User: The target is an ATP-binding cassette domain-containing protein from Bacteroidota.

Target sequence: MLEAISIVKDYKGQKALNYVSFKVNLGEVFCLVGANGAGKSTLIKLFTGQLTPTTGSANIDGYSVAGDFNAVKHKVAYIPENLMLYGHLNAIENLDLFCSVSNLKYTTNELSLFLRQAGLNEVHYSKRLENYSKGMRQKVGIAYALAKKAEYLFLDEPTSGLDPKSIIEFSEIIKQLSKTGITILMTSHDLHRSINDADKIGIMKDGNLLEVIETDDYTHSELEEKYMNYMIN

Starting binder: MSEKEKILKERIKEALRVLDEFRKNQFGTKPLSEETIDRIASKLAKKYAKLKESIPGLTRKYIFDAVEELLKQ

Backbone model:
């Protein structure tokens, strides 16, 4: 389980996060939604050990990330908004190198299976990554999360810059990962995509978590109205 | 240094930069290990066999030089 407990993050008098609390249950897809600068990326960095909270805690399976990240980091994968890949190699070769960085050793057949599970069509496997779209590059990142046997997946603006087909494919992959028990925390500035993909949405503004909403309880129109009411004020 | 050597060196440096950023994104606090760097260079050398065939015994030296240049940044 992921848990944010009264998190404050203060950058020399500017609060990037103001007493933020929420939980993400096992197998849930949780999306933080808000404008750039709302604190979404700061929360991801706190859960991935890239930042330390000023007060409060970010916990994974009961372990404080700030104090005990080494106990849980093997369960965690992070896909940044713009995942850097080595463009001179294909997907299998890049995945193999990434696994090597984490001291994971797999055969070509095993690597291919992870890429297939991540939704990358095998017609692309021989193609150099410099010719890959963001959506195709993201699937290599998801394949790494599978190869690592991650239990928690953090995605930063995963649908930003994707074409419509890639957005649909991403939604399908997220649903499959959630069904296998992977817990997902992601950020977005696109409410409509978040409603479709997430079990819960956290509406963020100016470092505040204004509301956590279960998406099954509302229509798209109702959620859009709630969101707009927060953003106007 | 031959043109093939320059190309291999630059490709190793680019690969190391990509993997170092990946390591940081995946929570690594330590530099890439020498074993990992050797595996990367071996995989790249196999991919670009023509360049390696022109330069017997070069792989470890070029890896070391590329790592040194990356660390200066």
């Amino acid at each position: 389980m992921l848990e944010a407990i009264s998190i404050v993050k203060d950058y020399k008098g500017q609060k990037a996060l103001n007493y933020v609390s929420f939980k993400v249950n096992l197998g849930e897809v949780f999306c933080l939604v808000g404008a750039n600068g709302a604190g979404k990326s700061t929360l991801i960095k706190l859960f991935t050990g890239q930042l330390t909270p000023t007060t409060g805690s970010a916990n994974i399976d009961g372990y404080s990330v700030a104090g005990d990240f080494n106990a849980v980091k093997h369960k965690v994968a992070y896909i940044p908004e713009n995942l850097m890949l080595y463009g001179h190699l294909n997907a299998i070769e890049n995945l193999d190198l990434f696994c090597s960085v984490s001291n994971l050793k797999y055969t070509t057949n095993e690597l291919s299976l992870f890429l297939r599970q991540a939704g990358l069509n095998e017609v692309h496997y021989s193609k150099r990554l410099e010719n890959y779209s963001k959506g195709m590059r993201q699937k290599v990142g998801i394949a790494y999360a599978l190869a690592k046997k991650a239990e928690y997946l953090f995605l930063d603006e995963p649908t930003s810059g994707l074409d419509p087909k890639s957005i649909i494919e991403f939604s399908e992959i997220i649903k499959q990962l959630s069904k296998t028990g992977i817990t997902i925390l992601m950020t977005s500035h696109d409410l409509h995509r978040s409603i479709n993909d997430a079990d819960k949405i956290g509406i963020m503004k100016d470092g505040n978590l204004l509301e956590v909403i279960e998406t099954d309880d509302y229509t798209h129109s109702e959620l859009e109205e709630k969101y707009m009411n927060y953003m106007i004020n | 240094m031959s043109e093939k050597e320059k190309i291999l060196k630059e490709r190793i440096k680019e690969a190391l930069r990509v993997l170092d950023e990946f390591r940081k994104n995946q929570f690594g606090t330590k530099p890439l290990s020498e074993e990992t760097i050797d595996r990367i260079a071996s995989k790249l050398a196999k991919k670009y066999a023509k360049l390696k065939e022109s330069i017997p015994g070069l792989t470890r030296k070029y890896i070391f030089d590329a790592v040194e240049e990356l660390l200066k940044q």

Advisor: Every structure and binding outcome here comes from computation, not experiment.

User: What happens with binder substitutions Arg11 to Lys, Val18 to Ala and Glu35 to Ala?

Advisor: The variant is inferior by the score, so the starting binder remains the template. In the first helix, Lys11 loses arginine's backbone hydrogen bond to target Tyr86. The smaller Ala18 keeps target Met84 and Tyr86 but loses Leu85 and Phe98, probably underfilling this hydrophobic patch. Glu35 hardly touched the target.

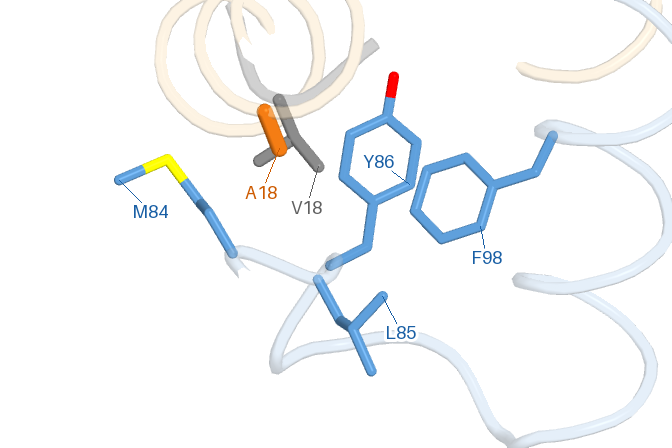
Val18 to Ala beside target Met84, Leu85, Tyr86 and Phe98, with the old side chain gray, the new orange and the target blue. Here and below, any dashes link polar atoms that lie close in one sampled model; a bond that most other predictions lack is treated as absent in the text.

User: Phe22 to Tyr with Lys47 to Ser?

Advisor: This is predicted to be severely damaging, leaving no reliable pose. Phe22 lay against target Phe98, Val101 and Tyr144, where a hydroxyl may fit poorly. Serine also cannot replace Lys47's salt bridge to target Glu93.

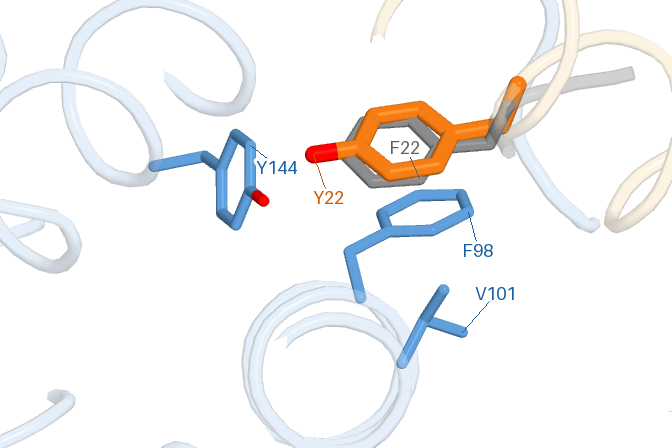
Phe22 to Tyr near target Phe98, Val101 and Tyr144.

User: Gln26 to Trp and Arg39 to Trp?

Advisor: The pair is far inferior by the score, and its placement is uncertain. Gln26 hydrogen-bonded to the backbone of target Tyr78, and Arg39 to that of Ser100. Bulky rings may accommodate neither bond.

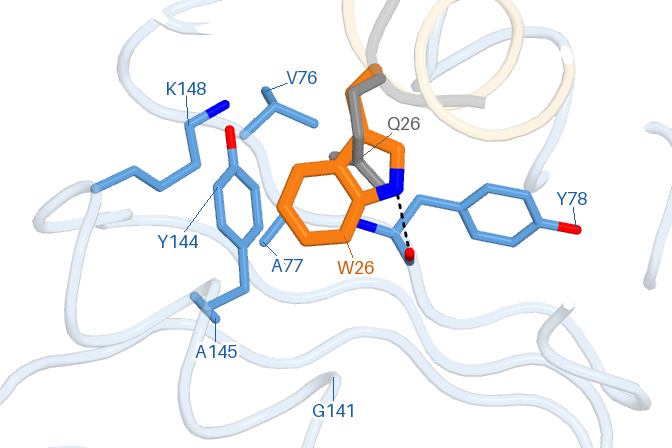
Gln26 to Trp near target Tyr78 and Tyr144.

User: Arg11 to Lys with Asn25 to Asp?

Advisor: These are predicted to be damaging. Lys11 retains target Tyr86 and His88, and Asp25 still meets Tyr78, so local contacts explain little. Elsewhere, binder Phe27 slips off target Thr48 and Phe69.

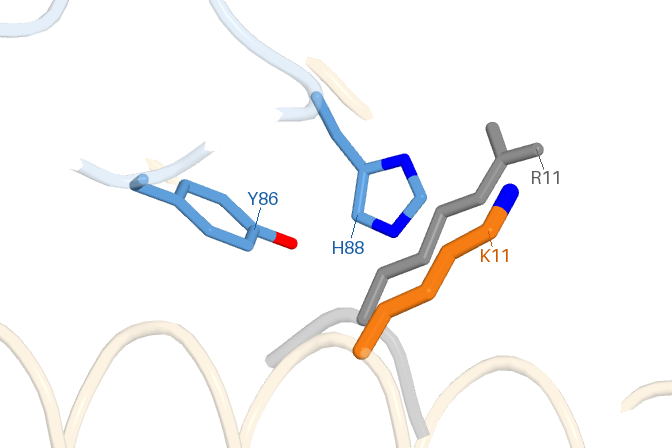
Arg11 to Lys beside target Tyr86 and His88.

User: And Arg11 to Lys with Leu44 to Phe?

Advisor: By the score, it is inferior. Phe44, in the second helix, adds target Leu97 to its Tyr86 contact, but Lys11 loses His88. Lysine may replace arginine poorly, though it never appears alone.

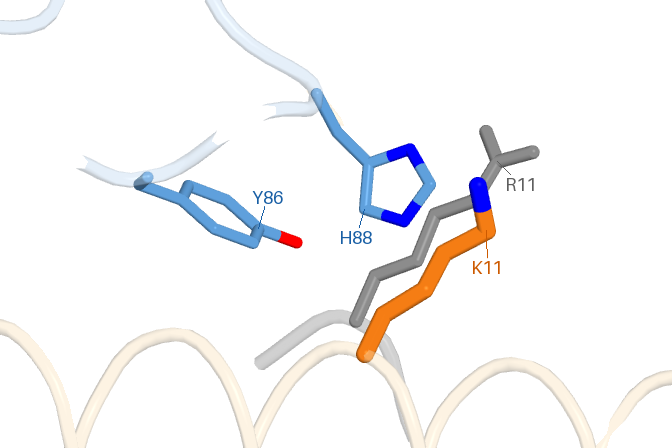
Arg11 to Lys near target Tyr86 and His88.

User: Arg11 to Ile and Gln26 to Ile?

Advisor: Heavy damage is predicted, with no dependable pose. Both long polar side chains become branched and hydrophobic, and Ile26 cannot make glutamine's hydrogen bond to target Tyr78.

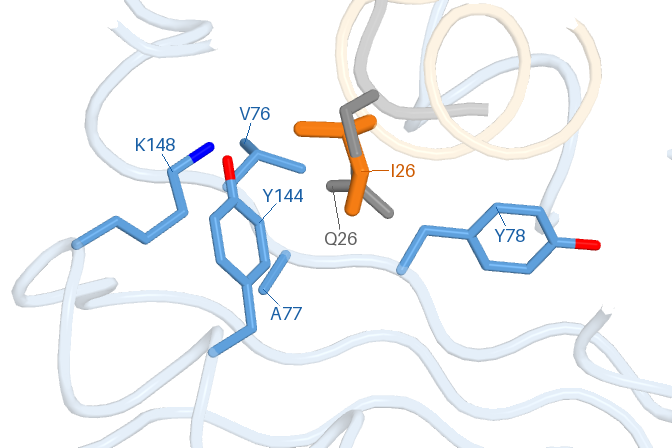
Gln26 to Ile near target Tyr78 and Tyr144.

User: What about Pro56 to Leu, Thr59 to Met and Arg60 to Lys?

Advisor: This round is predicted to be strongly advantageous and supplies the new template. None of these third-helix positions had a steady contact. Now the pose shifts: Met59 lies against target His88 and Leu89, Lys60 forms a salt bridge with Glu93, and Leu56 grazes Arg128. Binder Ile63 also reaches target Tyr86. Recruiting this helix probably helps, though no substitution can be credited individually.

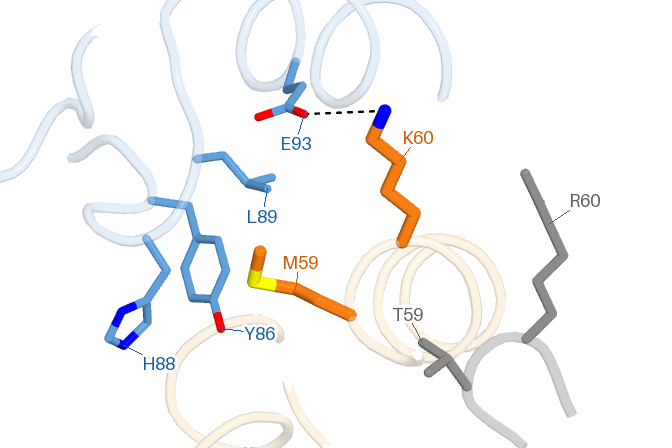
Thr59 to Met and Arg60 to Lys near target His88, Leu89 and Glu93, with the old binder overlaid on the new pose.

User: Val18 to Ile, Gln26 to Leu and Lys60 to Leu?

Advisor: The result is far inferior by the score and lacks a trustworthy pose. The leucines cannot supply the hydrogen bond to target Tyr78 or the salt bridge to Glu93, and Ile18 may crowd its patch.

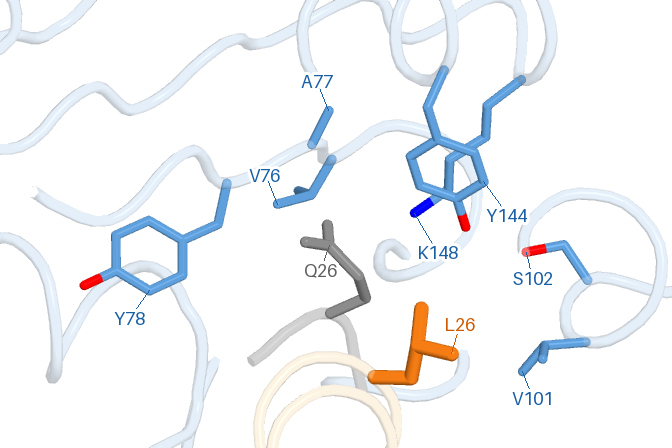
Gln26 to Leu near target Tyr78 and Tyr144.

User: Asp20 to Ser with Arg23 to Lys?

Advisor: Superior by the score, this becomes the template. Position 20 has no steady contact either way, and Lys23 rests on target Val101 as arginine did. The contacts do not explain the gain.

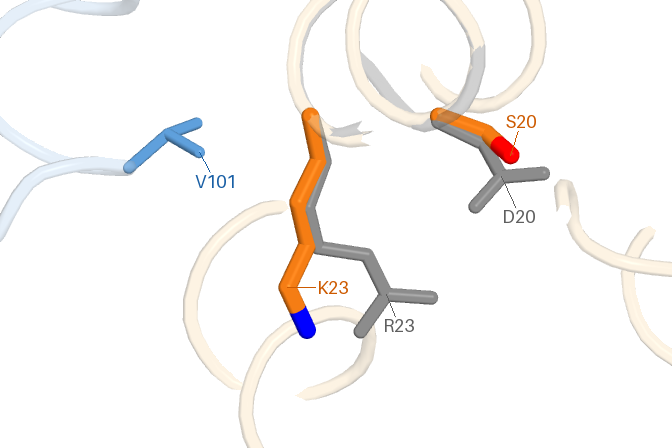
Arg23 to Lys and Asp20 to Ser, with target Val101.

User: Asn25 to Leu and Phe27 to Lys?

Advisor: The prediction is that they are damaging. Leu25 adds target Pro80 alongside Tyr78. Lys27 hydrogen-bonds to target Val101's backbone but loses the ring's contact with Lys73, perhaps through charge repulsion. Binder Lys60's salt bridge also disappears.

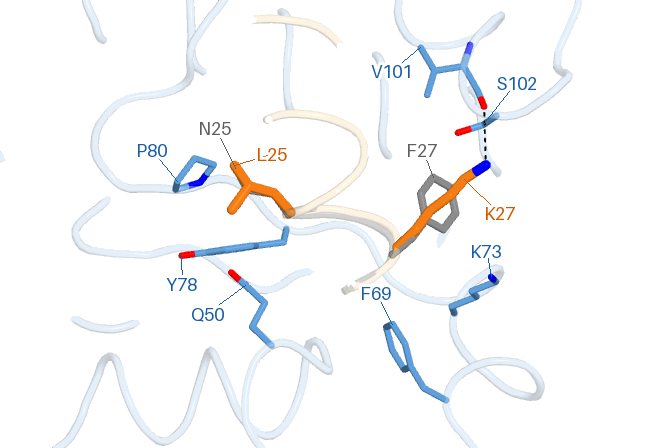
Phe27 to Lys and Asn25 to Leu near target Lys73, Tyr78, Pro80 and Val101.

User: Val18 to Asp and Asn25 to Thr?

Advisor: They are predicted to be highly damaging. Asp18 touches target Tyr86 but abandons Met84, Leu85 and Phe98, plausibly because a charge suits that greasy surface badly. Thr25 only brushes target Gln50 and Tyr78, and binder Arg11 loses its contacts.

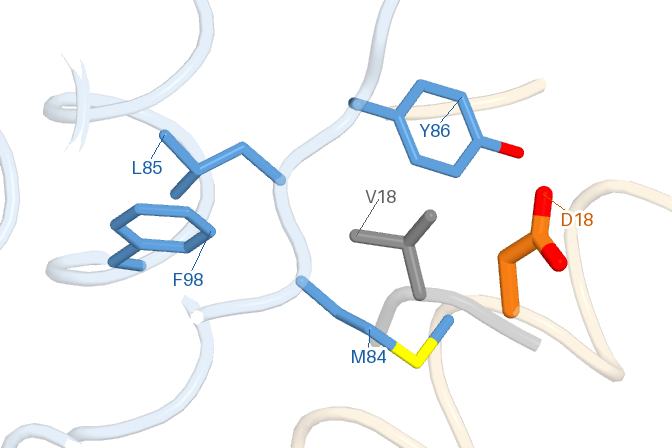
Val18 to Asp beside target Met84, Leu85 and Phe98.

User: Leu19 to Ala with Lys50 to Asn?

Advisor: This pair is superior by the score and is carried forward as the template. Ala19 only skims target Leu97, which leucine pressed against, and loop position 50 has no steady contact before or after. The reason for the gain is unclear, but it comes despite losing binder Lys60's salt bridge, which therefore seems dispensable.

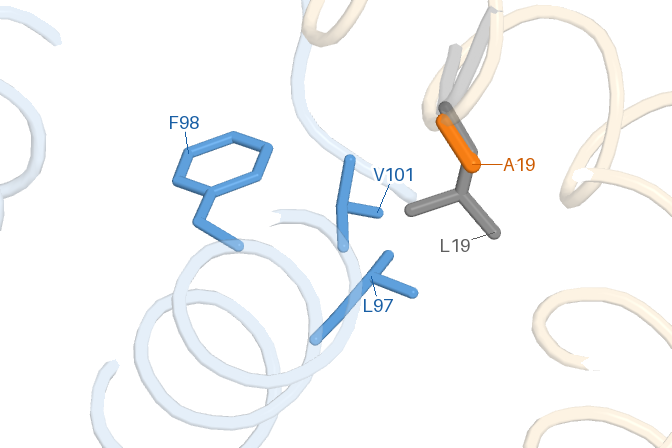
Leu19 to Ala near target Leu97, Phe98 and Val101.

User: Arg11 to Tyr and Gln26 to Lys?

Advisor: The score ranks this far inferior, with no credible pose. Tyr11 may disturb the contacts with target Tyr86 and His88. Lys26 can donate hydrogen bonds, but trades a neutral amide for a charge near target Lys148.

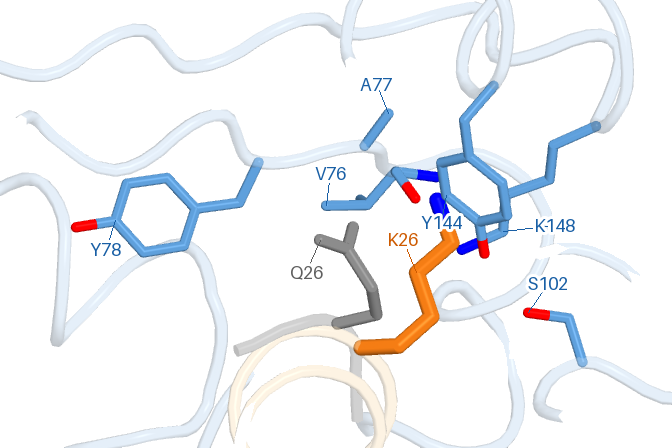
Gln26 to Lys near target Tyr78, Tyr144 and Lys148, with the variant overlaid on the earlier pose.

User: Gln26 to Gly with Phe27 to Leu?

Advisor: A large, damaging effect is predicted. Gly26 makes a backbone hydrogen bond to target Lys148 but gives up Tyr78 and Tyr144. Leu27 only grazes target Lys73 and Ser102, where the ring sat firmly, and binder Arg11 loses its contacts too.

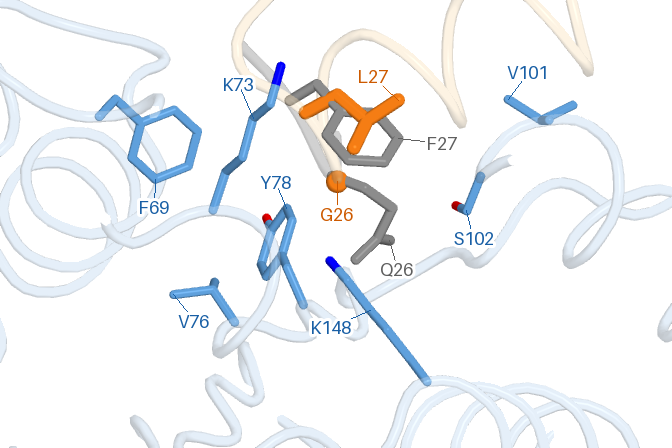
Phe27 to Leu and Gln26 to Gly near target Lys73, Tyr78, Ser102 and Lys148.

User: Phe22 to Leu and Leu70 to Glu?

Advisor: This design is greatly inferior by the score. Leu22 keeps target Phe98 and Val101 but loses Leu83 and Tyr144, and the pose shifts, suggesting the site needs the full ring. Glu70 loses leucine's faint contact with target Val101.

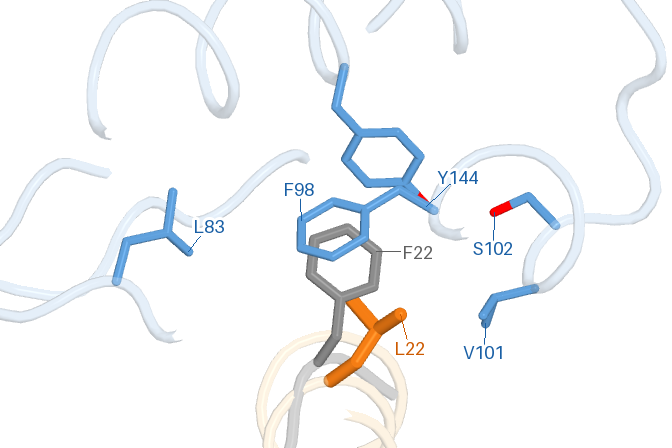
Phe22 to Leu among target Leu83, Phe98, Val101 and Tyr144.

User: Arg17 to Val, Asn25 to Tyr and Ile63 to Tyr?

Advisor: Together they are predicted to be damaging. Val17 settles against target Met84, Tyr25 adds Pro80, and Tyr63 reaches Leu97 and hydrogen-bonds to Asp96. However, position 63 leaves target Tyr86, and binder Tyr62 loses its hydrogen bond to that residue, which may outweigh the additions.

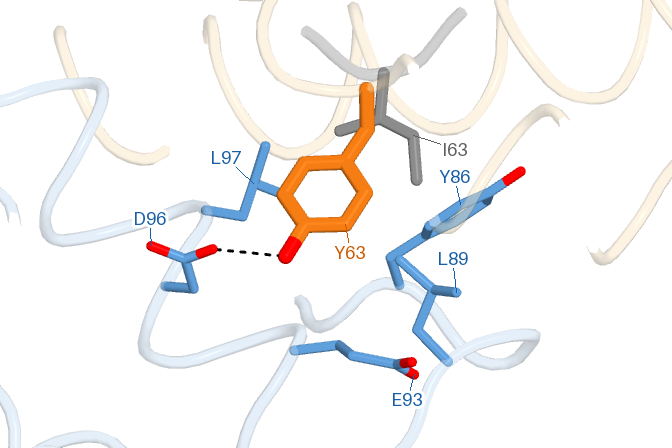
Ile63 to Tyr near target Tyr86, Leu89, Asp96 and Leu97.

User: Phe22 to Tyr, Phe64 to Asn and Val67 to Phe?

Advisor: The combination is far inferior by the score. Tyr22 hydrogen-bonds to target Ser102 and Tyr144 but loses Leu83 and Val101. Asn64 remains peripheral, while the bulkier Phe67 leaves target Ser100 and reaches Tyr86 and Phe98. Binder Arg11 and Glu14 lose target Tyr86, so the larger rings may be displacing the first helix.

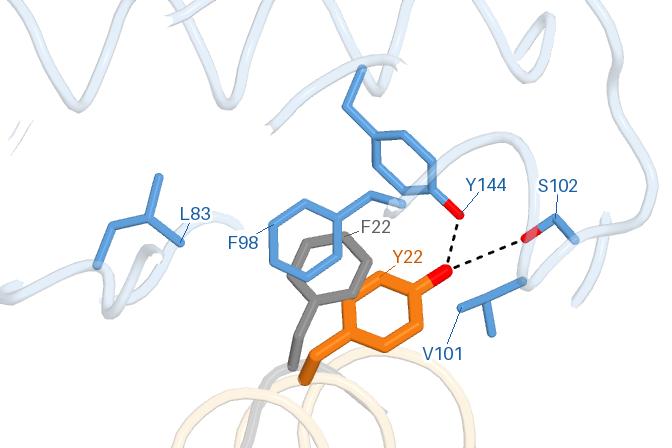
Phe22 to Tyr among target Leu83, Val101, Ser102 and Tyr144.

User: Lys24 to Phe and Phe27 to Leu?

Advisor: Their predicted effect is very damaging. Phe24 makes firmer contact with target Gln50, but Leu27 loses Ser102 and barely reaches Lys73, perhaps lacking the ring's breadth. Binder Arg11 and Glu14 again let go of target Tyr86.

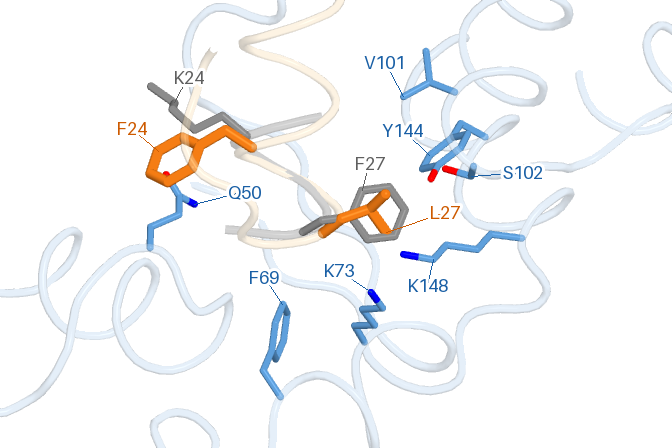
Phe27 to Leu and Lys24 to Phe near target Gln50, Lys73 and Ser102.

User: Which design is best overall, and what does this target want?

Advisor: The template from round twelve is best, far superior to the start by the score and with a confidently predicted interface. It carries Leu19 to Ala, Asp20 to Ser, Arg23 to Lys, Lys50 to Asn, Pro56 to Leu, Thr59 to Met and Arg60 to Lys.

Final binder: MSEKEKILKERIKEALRVASEFKKNQFGTKPLSEETIDRIASKLAKKYANLKESILGLMKKYIFDAVEELLKQ

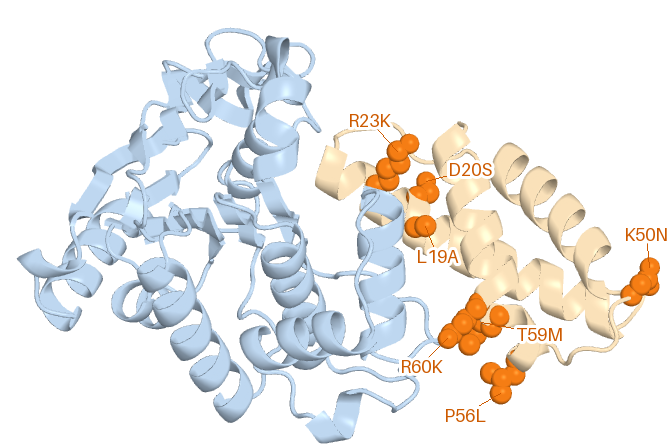
The final complex, with the target pale blue, the binder pale orange and side chains differing from the start as orange spheres.

The predictions favor two helices on a largely hydrophobic surface, though every substitution came with others, so individual preferences are inferences. The first helix offers Arg11 to target Tyr86 and His88, compact Val18 to Met84, Leu85 and Tyr86, and the plain ring of Phe22 to Leu83, Phe98, Val101 and Tyr144. Gln26's neutral amide bonds to target Tyr78's backbone, and aromatic Phe27 covers Lys73 and Ser102.

The third helix supplies nonpolar Met59, Ile63 and Val67 along target Tyr86, His88, Leu89, Ser100 and Val101, with binder Tyr62 hydrogen-bonding to target Tyr86.

The predictions argue against replacing binder Arg11 or Gln26, putting a charge at 18, shrinking the rings at 22 or 27, adding a hydroxyl at 22, or enlarging 63 or 67. They favor preserving these core contacts over gaining new ones at their expense.